# Fitting a minibinder to DinB

How can a small protein cover a greasy surface without smothering the charges scattered across it? This site on damage-inducible protein DinB from Chryseobacterium mixes aromatic and aliphatic side chains, mostly on helices, with acidic and basic groups that need water or a polar partner. Each mutant of the 90-residue binder below is compared with the working design, the best one so far. All structures and binding outcomes come from computation, not from measurement.

Target sequence, possibly one domain of the protein: METPLQLANRFREVYLNGEWVVYTNYKTQLSETGREVLIKKVEDLNTIESIAFHIHYYVHGVLNVLEGGTLDISDKYSFDFPPTKSGEEWKSFLTTFISDCEKFADIIEKMSDEDLDGDFSENRYGSKRKNINALIEHGYYHLGQIILIKKLIK

Starting binder: GIFSFFSSDDSYKDMLRNILKKIDDFADYLSSEDLEEIFFLAFAYLGAVGDKELFKDDLKEAKKATKNPKMIALFERLLDDLEFSSKYFS

Modelled complex:
Amino acid sequence: METPLQLANRFREVYLNGEWVVYTNYKTQLSETGREVLIKKVEDLNTIESIAFHIHYYVHGVLNVLEGGTLDISDKYSFDFPPTKSGEEWKSFLTTFISDCEKFADIIEKMSDEDLDGDFSENRYGSKRKNINALIEHGYYHLGQIILIKKLIK
Amino acid sequence: GIFSFFSSDDSYKDMLRNILKKIDDFADYLSSEDLEEIFFLAFAYLGAVGDKELFKDDLKEAKKATKNPKMIALFERLLDDLEFSSKYFS
């Protein structure tokens, strides 16, 4: 059975510091991609900026639950975000994104197995462990889409 | 969406189908190396958390679903690599 530290490090790999799968992660991709690329619309694909907002929406929502709050997010609104108006607004978002991911991993690392295997929210969504794994899986899925978009923009 | 996944065992199949459709729609504009990079990244979680036999079945289904020769070749290589790994690390 995977330990809290192992789970936290898997989260860190996709979001913050992984170099094993295509030598990248969200922090690297979002920090190193120029804004002109982040906001560019390619065919019917979401922009990279929109994907970043979508990913953060779920990370932040799950983080709120892990901190003792309620599950306040819905799939219906998971892409319902206005674009940033400037590079400064984007940098502010990115700072929040990275900070939330760091806090998320730190919280997971300190949880017991009993906490992780406990109910996520109102006996509706399974365990905290299941939902953290879902964020990791969802993270890889959209990271692949970001790389696809970047390769289509030449 | 993602939280419908938490109440259903079929959610990863929906994600797999969706990303394969997107990759397939653009496969002719991408090199084989680019396709491998995108696919491996998007599906890295399958190897870490899934039953190896379930992972092989999902790849076989993906191979059947595409008509693009580049994608068929990609899936054949991944299935071969998975069988090699299983032989030496099982």
């Amino acid at each position: 059975m995977e330990t809290p530290l192992q789970l936290a490090n898997r989260f860190r790999e996709v979001y913050l510091n992984g170099e094993w799968v295509v030598y990248t992660n969200y922090k690297t991709q979002l920090s190193e991609t120029g804004r002109e690329v982040l906001i560019k619309k390619v065919e019917d694909l979401n922009t990279i900026e929109s994907i970043a907002f979508h990913i953060h929406y779920y990370v932040h929502g799950v983080l709120n639950v892990l901190e003792g709050g309620t599950l306040d997010i819905s799939d219906k609104y998971s892409f319902d975000f206005p674009p940033t108006k400037s590079g400064e607004e984007w940098k502010s978002f990115l700072t929040t994104f990275i900070s939330d991911c760091e806090k998320f991993a730190d919280i997971i690392e300190k949880m017991s197995d009993e906490d992780l295997d406990g109910d996520f929210s109102e006996n509706r969504y399974g365990s905290k462990r299941k939902n953290i794994n879902a964020l990791i899986e969802h993270g890889y899925y959209h990271l692949g889409q970001i790389i696809l978009i970047k390769k289509l923009i030449k | 969406g993602i939280f419908s996944f938490f109440s259903s065992d079929d959610s990863y199949k929906d994600m797999l189908r969706n990303i394969l459709k997107k990759i397939d729609d653009f496969a002719d504009y991408l090199s084989s190396e680019d396709l491998e990079e995108i696919f491996f990244l998007a599906f890295a979680y399958l190897g870490a958390v899934g039953d190896k036999e379930l992972f092989k079945d999902d790849l076989k289904e993906a191979k059947k679903a595409t008509k693009n020769p580049k994608m068929i070749a990609l899936f054949e290589r991944l299935l071969d690599d998975l069988e090699f790994s299983s032989k030496y690390f099982s």

## 1. Binder positions 1 and 6

Problem: What follows from changing glycine 1 to histidine and phenylalanine 6 to serine in the opening loop?

Solution: Predicted binding is about the same, so neither replacement is kept. Position 1 still only grazes the target. Ser6 gives up the ring's packing on target Tyr125, Asn131 and Ala134, along with a backbone hydrogen bond to Lys130. The contacts do not explain why this costs so little.

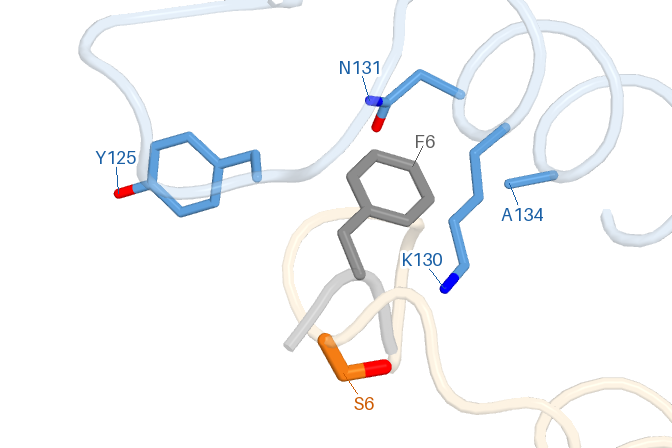
Phenylalanine 6 to serine near target Tyr125, Lys130, Asn131 and Ala134, with the old side chain gray, the new one orange and target residues blue. Only one of the repeated predictions is pictured each time, with dashes for its possible hydrogen bonds; a bond that most other predictions lack is treated as absent in the text.

## 2. Binder position 2

Problem: How does isoleucine 2 to tyrosine fare in the same loop?

Solution: The mutant is predicted to bind better and becomes the working design. Ile2 lies against target Tyr58, with a backbone hydrogen bond to Asp75. Tyr2 trades that bond for one to Asn131 and reaches Val62, Leu71, Ile73, Phe120 and Tyr125 as well. A large ring with a polar tip seems well suited to this mostly nonpolar pocket.

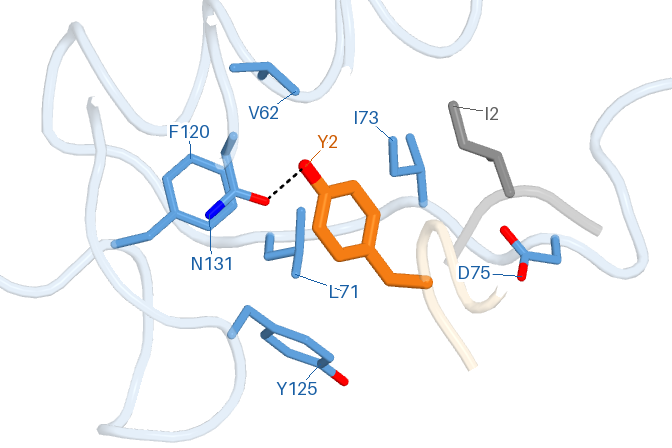
Isoleucine 2 to tyrosine among target Val62, Leu71, Ile73, Phe120, Tyr125 and Asn131, with the old binder laid onto the new pose.

## 3. Binder position 49

Problem: Does valine 49 to serine matter in the loop after helix 2?

Solution: The calculation is essentially indifferent, and Val49 stays. Either side chain only brushes target Glu137, so there is probably little to gain or lose.

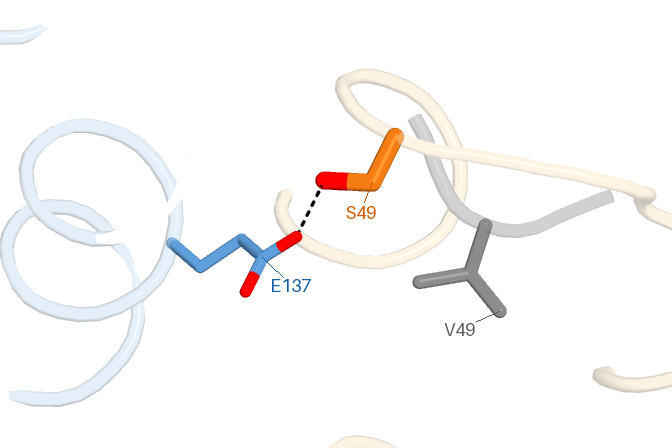
Valine 49 to serine near target Glu137.

## 4. Binder positions 6 and 12

Problem: What happens when phenylalanine 6 to methionine accompanies tyrosine 12 to arginine in helix 1?

Solution: The pair is computed to be favorable, and both are carried forward. Met6 preserves the packing that Phe6 now makes on target Glu137 and His138. Arg12 replaces a hydrogen bond to Glu137 with a salt bridge. Charge pairing is a plausible source of the gain, though neither replacement is tested alone.

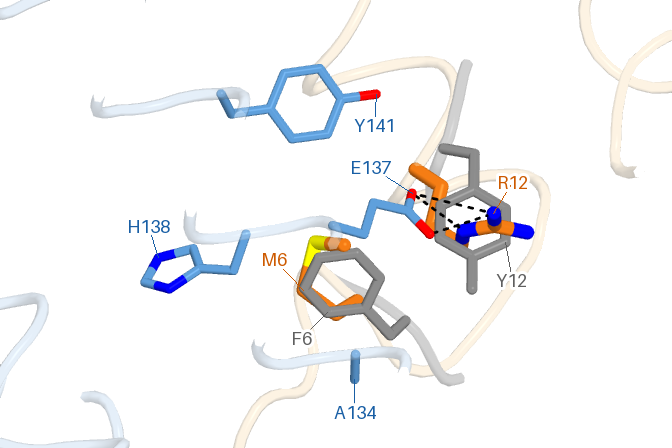
Phenylalanine 6 to methionine and tyrosine 12 to arginine, with target Ala134, Glu137, His138 and Tyr141.

## 5. Binder position 41

Problem: What is the effect of leucine 41 to threonine in helix 2?

Solution: This replacement is predicted to improve binding greatly and joins the working design. Leu41 touches target Val22, Leu143, Gly144 and Ile147. Thr41 keeps Leu143 and Gly144, while binder Glu37 gains contact with Ile147. A compact side chain may let the helix settle more comfortably over the target's glycine.

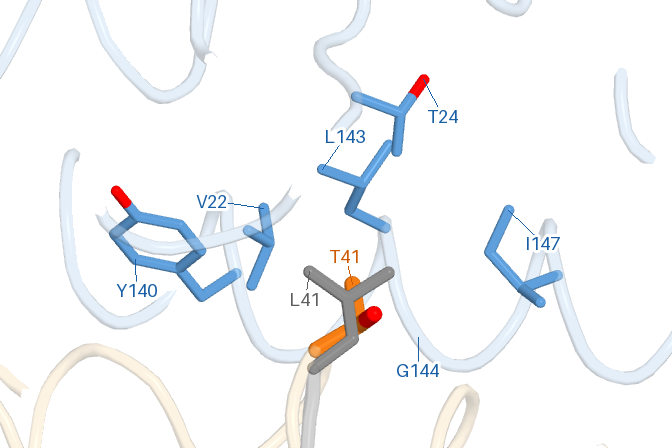
Leucine 41 to threonine facing target Val22, Leu143, Gly144 and Ile147.

## 6. Binder positions 42 and 45

Problem: How does helix 2 respond to alanine 42 to glycine with tyrosine 45 to asparagine?

Solution: The mutant is far less likely to bind, by the model, and is dropped. Position 42 has little target contact in either form. Asn45 retains target Glu137 and Tyr140 but loses Ile136, and binder Phe5 and Met6 change partners. Glycine may loosen the helix, but this mutant alone cannot separate the replacements.

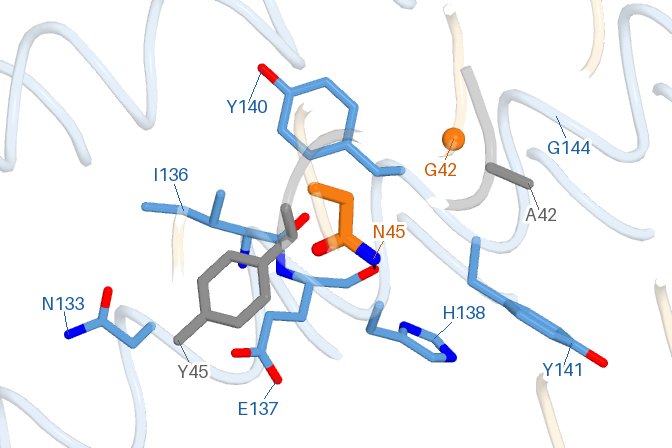
Alanine 42 to glycine and tyrosine 45 to asparagine, with target Ile136, Glu137, Tyr140, Tyr141 and Gly144.

## 7. Binder positions 1 and 42

Problem: What comes of glycine 1 to serine together with alanine 42 to methionine?

Solution: The calculation disfavors the pair, and neither is kept. Ser1 adds a hydrogen bond to target Asp75, and Met42 packs against Tyr141, Gly144 and Gln145, which Ala42 scarcely reaches or misses. Yet binder Phe5 leaves target Tyr58, and binder Met6 leaves Glu137 and His138. The local gains may come at the loop's expense.

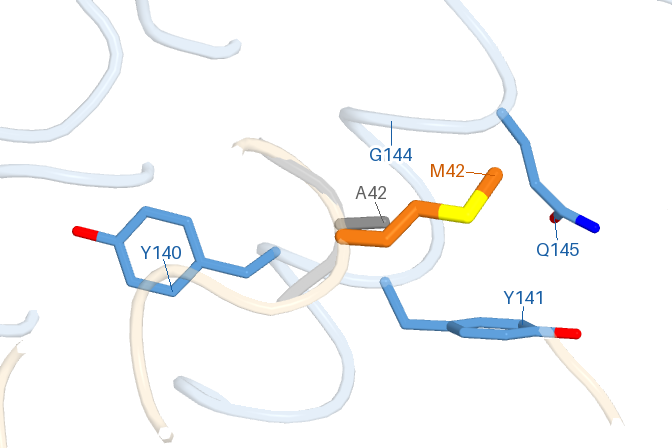
Alanine 42 to methionine beside target Tyr140, Tyr141, Gly144 and Gln145.

## 8. Binder position 45

Problem: What does tyrosine 45 to asparagine do by itself?

Solution: Binding is predicted to be roughly unchanged, and Tyr45 remains. Asn45 loses target Ile136, keeps Glu137 and Tyr140, and hydrogen-bonds to Arg10. Mutant 6 differs from this one only by Gly42, which implicates the glycine in that large loss, at least alongside Asn45.

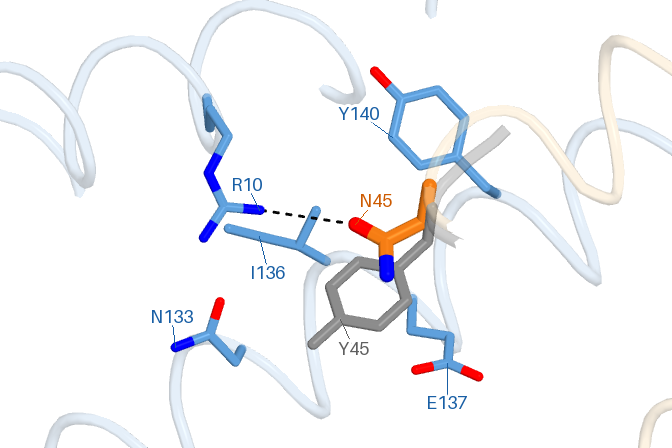
Tyrosine 45 to asparagine with target Arg10, Ile136, Glu137 and Tyr140.

## 9. Binder positions 15 and 89

Problem: How do methionine 15 to glutamine in helix 1 and phenylalanine 89 to leucine in helix 4 fare together?

Solution: They are computed to be strongly unfavorable and are discarded. Gln15 still rests on target Tyr141 but lacks the backbone hydrogen bond seen with Met15. Binder Tyr2 also slips from target Val62 and Asn131. Position 89 has no lasting target contact either way, although an effect through the binder's fold cannot be excluded.

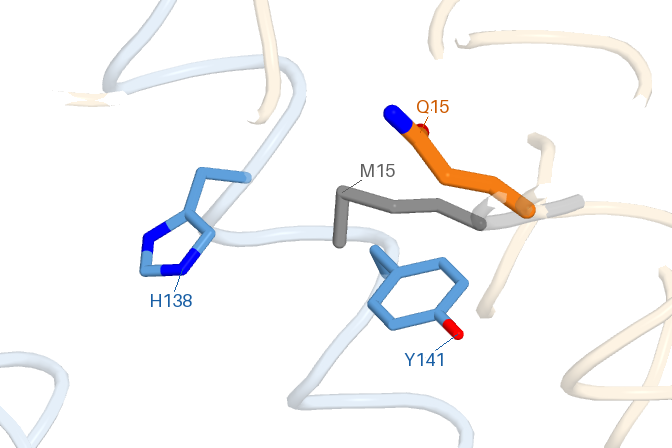
Methionine 15 to glutamine near target His138 and Tyr141.

## 10. Binder position 29

Problem: What results from tyrosine 29 to arginine in helix 1?

Solution: The mutant is predicted to bind worse, so Tyr29 stays. The tyrosine merely skims target Leu152, whereas arginine forms a salt bridge with target Glu43. Meanwhile, binder Phe5 loses target Tyr58. An ion pair at the edge of a site may be worth little, since water competes for both charges.

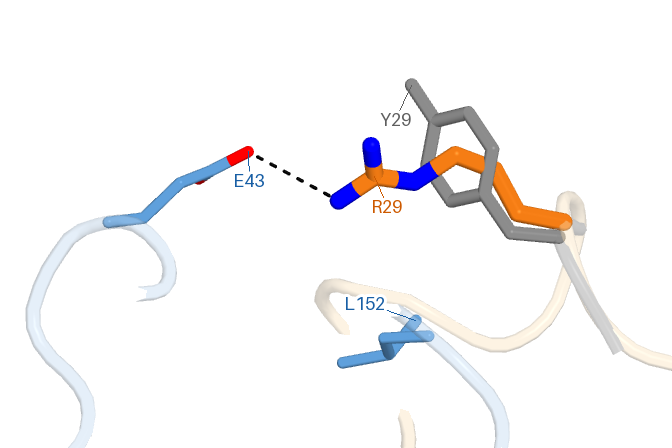
Tyrosine 29 to arginine near target Glu43 and Leu152.

## 11. Binder positions 38 and 44

Problem: What is the outcome of isoleucine 38 to valine with alanine 44 to asparagine, both in helix 2?

Solution: The calculation favors this mutant, which becomes the working design. Val38 holds target Ile147 and Leu148 but releases Lys151. Where Ala44 packs on target Tyr140, Asn44 only brushes Tyr23. These thinner contacts do not explain the gain, and neither replacement can be credited alone.

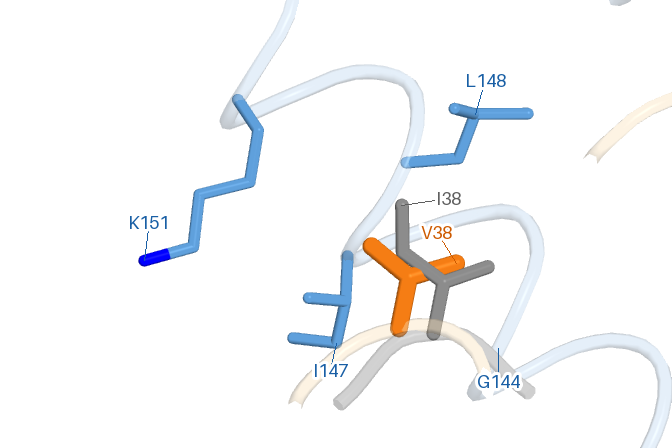
Isoleucine 38 to valine beside target Gly144, Ile147, Leu148 and Lys151.

## 12. Binder positions 29 and 45

Problem: On this background, what do tyrosine 29 to arginine and tyrosine 45 to asparagine do together?

Solution: They are predicted to impair binding and are not kept. Arg29 again pairs with target Glu43 and now also hydrogen-bonds to the backbone of Leu152. However, position 45 loses target Glu137 and Tyr140, and binder Ile19 leaves Tyr141 and Gln145. The result is in line with mutant 10, though Asn45 may contribute here.

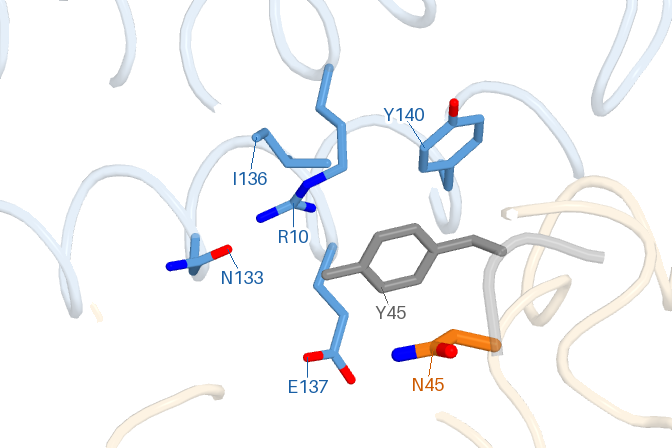
Tyrosine 45 to asparagine near target Arg10, Glu137 and Tyr140.

## 13. Binder positions 7 and 90

Problem: What follows from serine 7 to leucine in the opening loop and serine 90 to histidine at the C-terminus?

Solution: The model finds binding about as likely as before, so both serines stay. Leu7 keeps the backbone hydrogen bond to target Lys130 and adds packing on Tyr125 and Lys130, perhaps offset by binder Met6 losing target Ala134. Position 90 remains without a stable target partner.

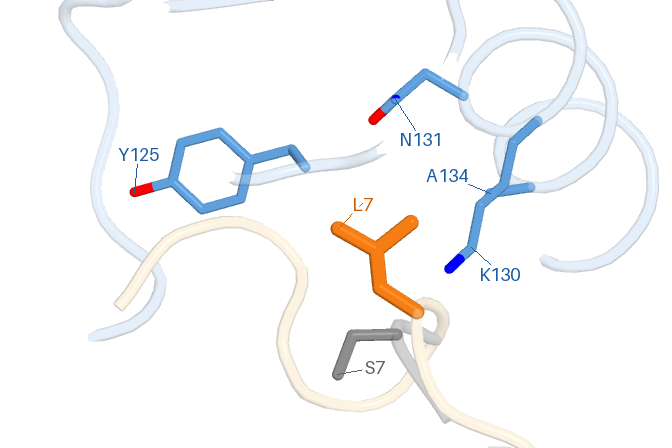
Serine 7 to leucine with target Tyr125, Lys130, Asn131 and Ala134.

## 14. Binder positions 5 and 42

Problem: How does phenylalanine 5 to tyrosine fare alongside alanine 42 to glycine?

Solution: The mutant is predicted to bind much worse and is set aside. Phe5 nestles against target Tyr58, Asp75 and His138, while Tyr5 only grazes Asp75. The hydroxyl may fit poorly there. But Gly42, still hardly in contact, is already suspect and could account for the loss.

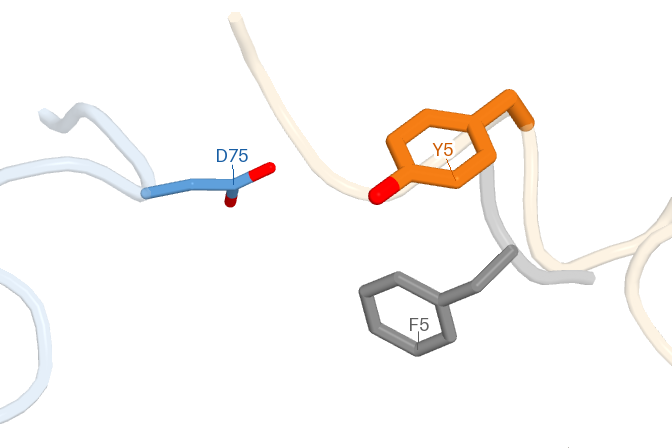
Phenylalanine 5 to tyrosine near target Asp75, with the old binder laid onto the new pose.

## 15. Binder positions 34 and 41

Problem: What happens in helix 2 with aspartate 34 to glutamine and threonine 41 to asparagine?

Solution: The pair is strongly disfavored by the calculation and is dropped. Neutral Gln34 cannot keep the salt bridge to target Lys151. Asn41 leaves target Leu143, Gly144 and Ile147 for Tyr23, perhaps because an amide suits that nonpolar patch less than threonine's methyl group does. Either loss could be responsible.

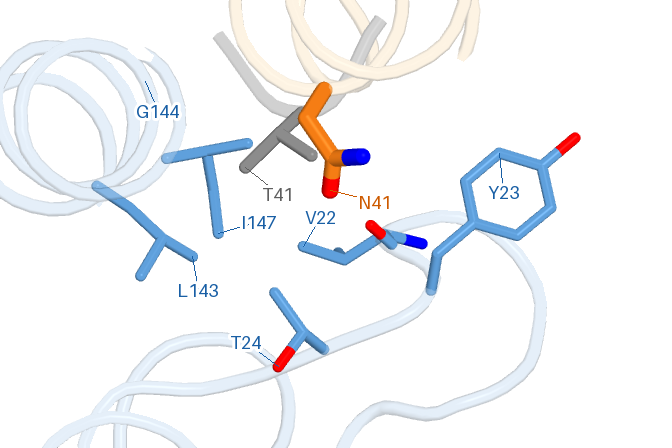
Threonine 41 to asparagine with target Tyr23, Leu143, Gly144 and Ile147.

## 16. Binder positions 2 and 45

Problem: What is the effect of tyrosine 2 to leucine combined with tyrosine 45 to valine?

Solution: By the model, binding becomes far less likely, and both tyrosines stay. The pose shifts. Leu2 abandons the pocket and the hydrogen bond to target Asn131, moving to Tyr58, Ala134, Leu135 and His138, while binder Phe3 moves to target Leu71 and Ile73. Val45 keeps target Tyr140 but trades Glu137 for Val22. Tyr2 probably sets the loop's register, though Val45 may share the blame.

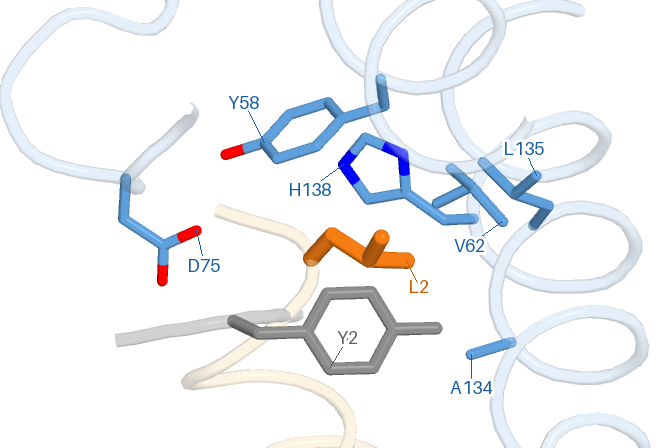
Tyrosine 2 to leucine with target Tyr58, Asp75, Ala134, Leu135 and His138, with the old binder laid onto the new pose.

## 17. Binder position 40

Problem: What does phenylalanine 40 to lysine do in helix 2?

Solution: It is predicted to impair binding severely, so Phe40 is retained. Its ring packs on target Tyr23, whereas Lys40 just skims Val22. Binder Tyr45 also loses target Glu137 and Tyr140. The aromatic contact appears to steady this stretch of helix in a way that a flexible, charged side chain cannot.

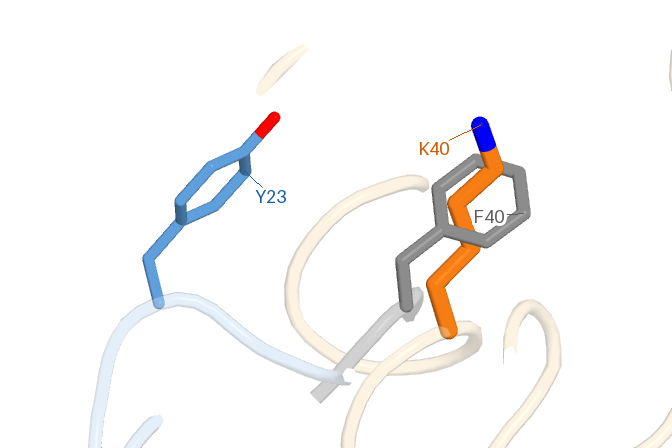
Phenylalanine 40 to lysine near target Tyr23.

## What this target wants

The best design is mutant 11, which carries Tyr2, Met6, Arg12, Val38, Thr41 and Asn44. It is predicted to bind far better than the start, with a confidently modelled interface.

Final binder: GYFSFMSSDDSRKDMLRNILKKIDDFADYLSSEDLEEVFFTAFNYLGAVGDKELFKDDLKEAKKATKNPKMIALFERLLDDLEFSSKYFS

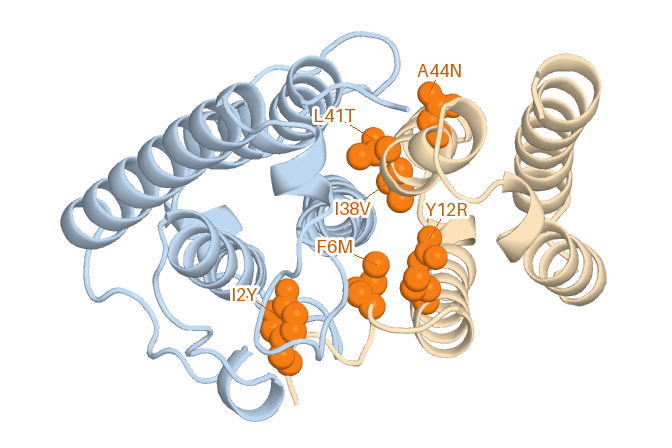
The whole final complex, with the target pale blue, the binder pale orange and side chains that differ from the start as orange spheres.

In the binder's opening loop, the predictions favor tyrosine at position 2, filling the target pocket around Leu71, Ile73 and Phe120 and hydrogen-bonding to Asn131. Binder Phe3 and Phe5 cover target Tyr58 and His138, while the loop's backbone bonds to Asp75 and Lys130.

Along helix 1, binder Met15, Ile19 and Phe26 supply nonpolar packing from target Tyr141 to Leu152. In helix 2, the predictions favor compact threonine at position 41, over target Gly144, and an aromatic ring at position 40, against target Tyr23. The best design also matches charges, with binder Arg12 at target Glu137 and binder Asp34 and Glu37 at target Lys151. These pairs, like Met6, Val38 and Asn44, are not tested in isolation.

The calculations argue against lysine at binder position 40, arginine at 29 and glycine at 42. Combinations that remove binder Tyr2, Phe5, Met15, or Asp34 with Thr41 also fare badly, with less certain blame. Added contacts alone are a poor guide, especially when established contacts elsewhere slip.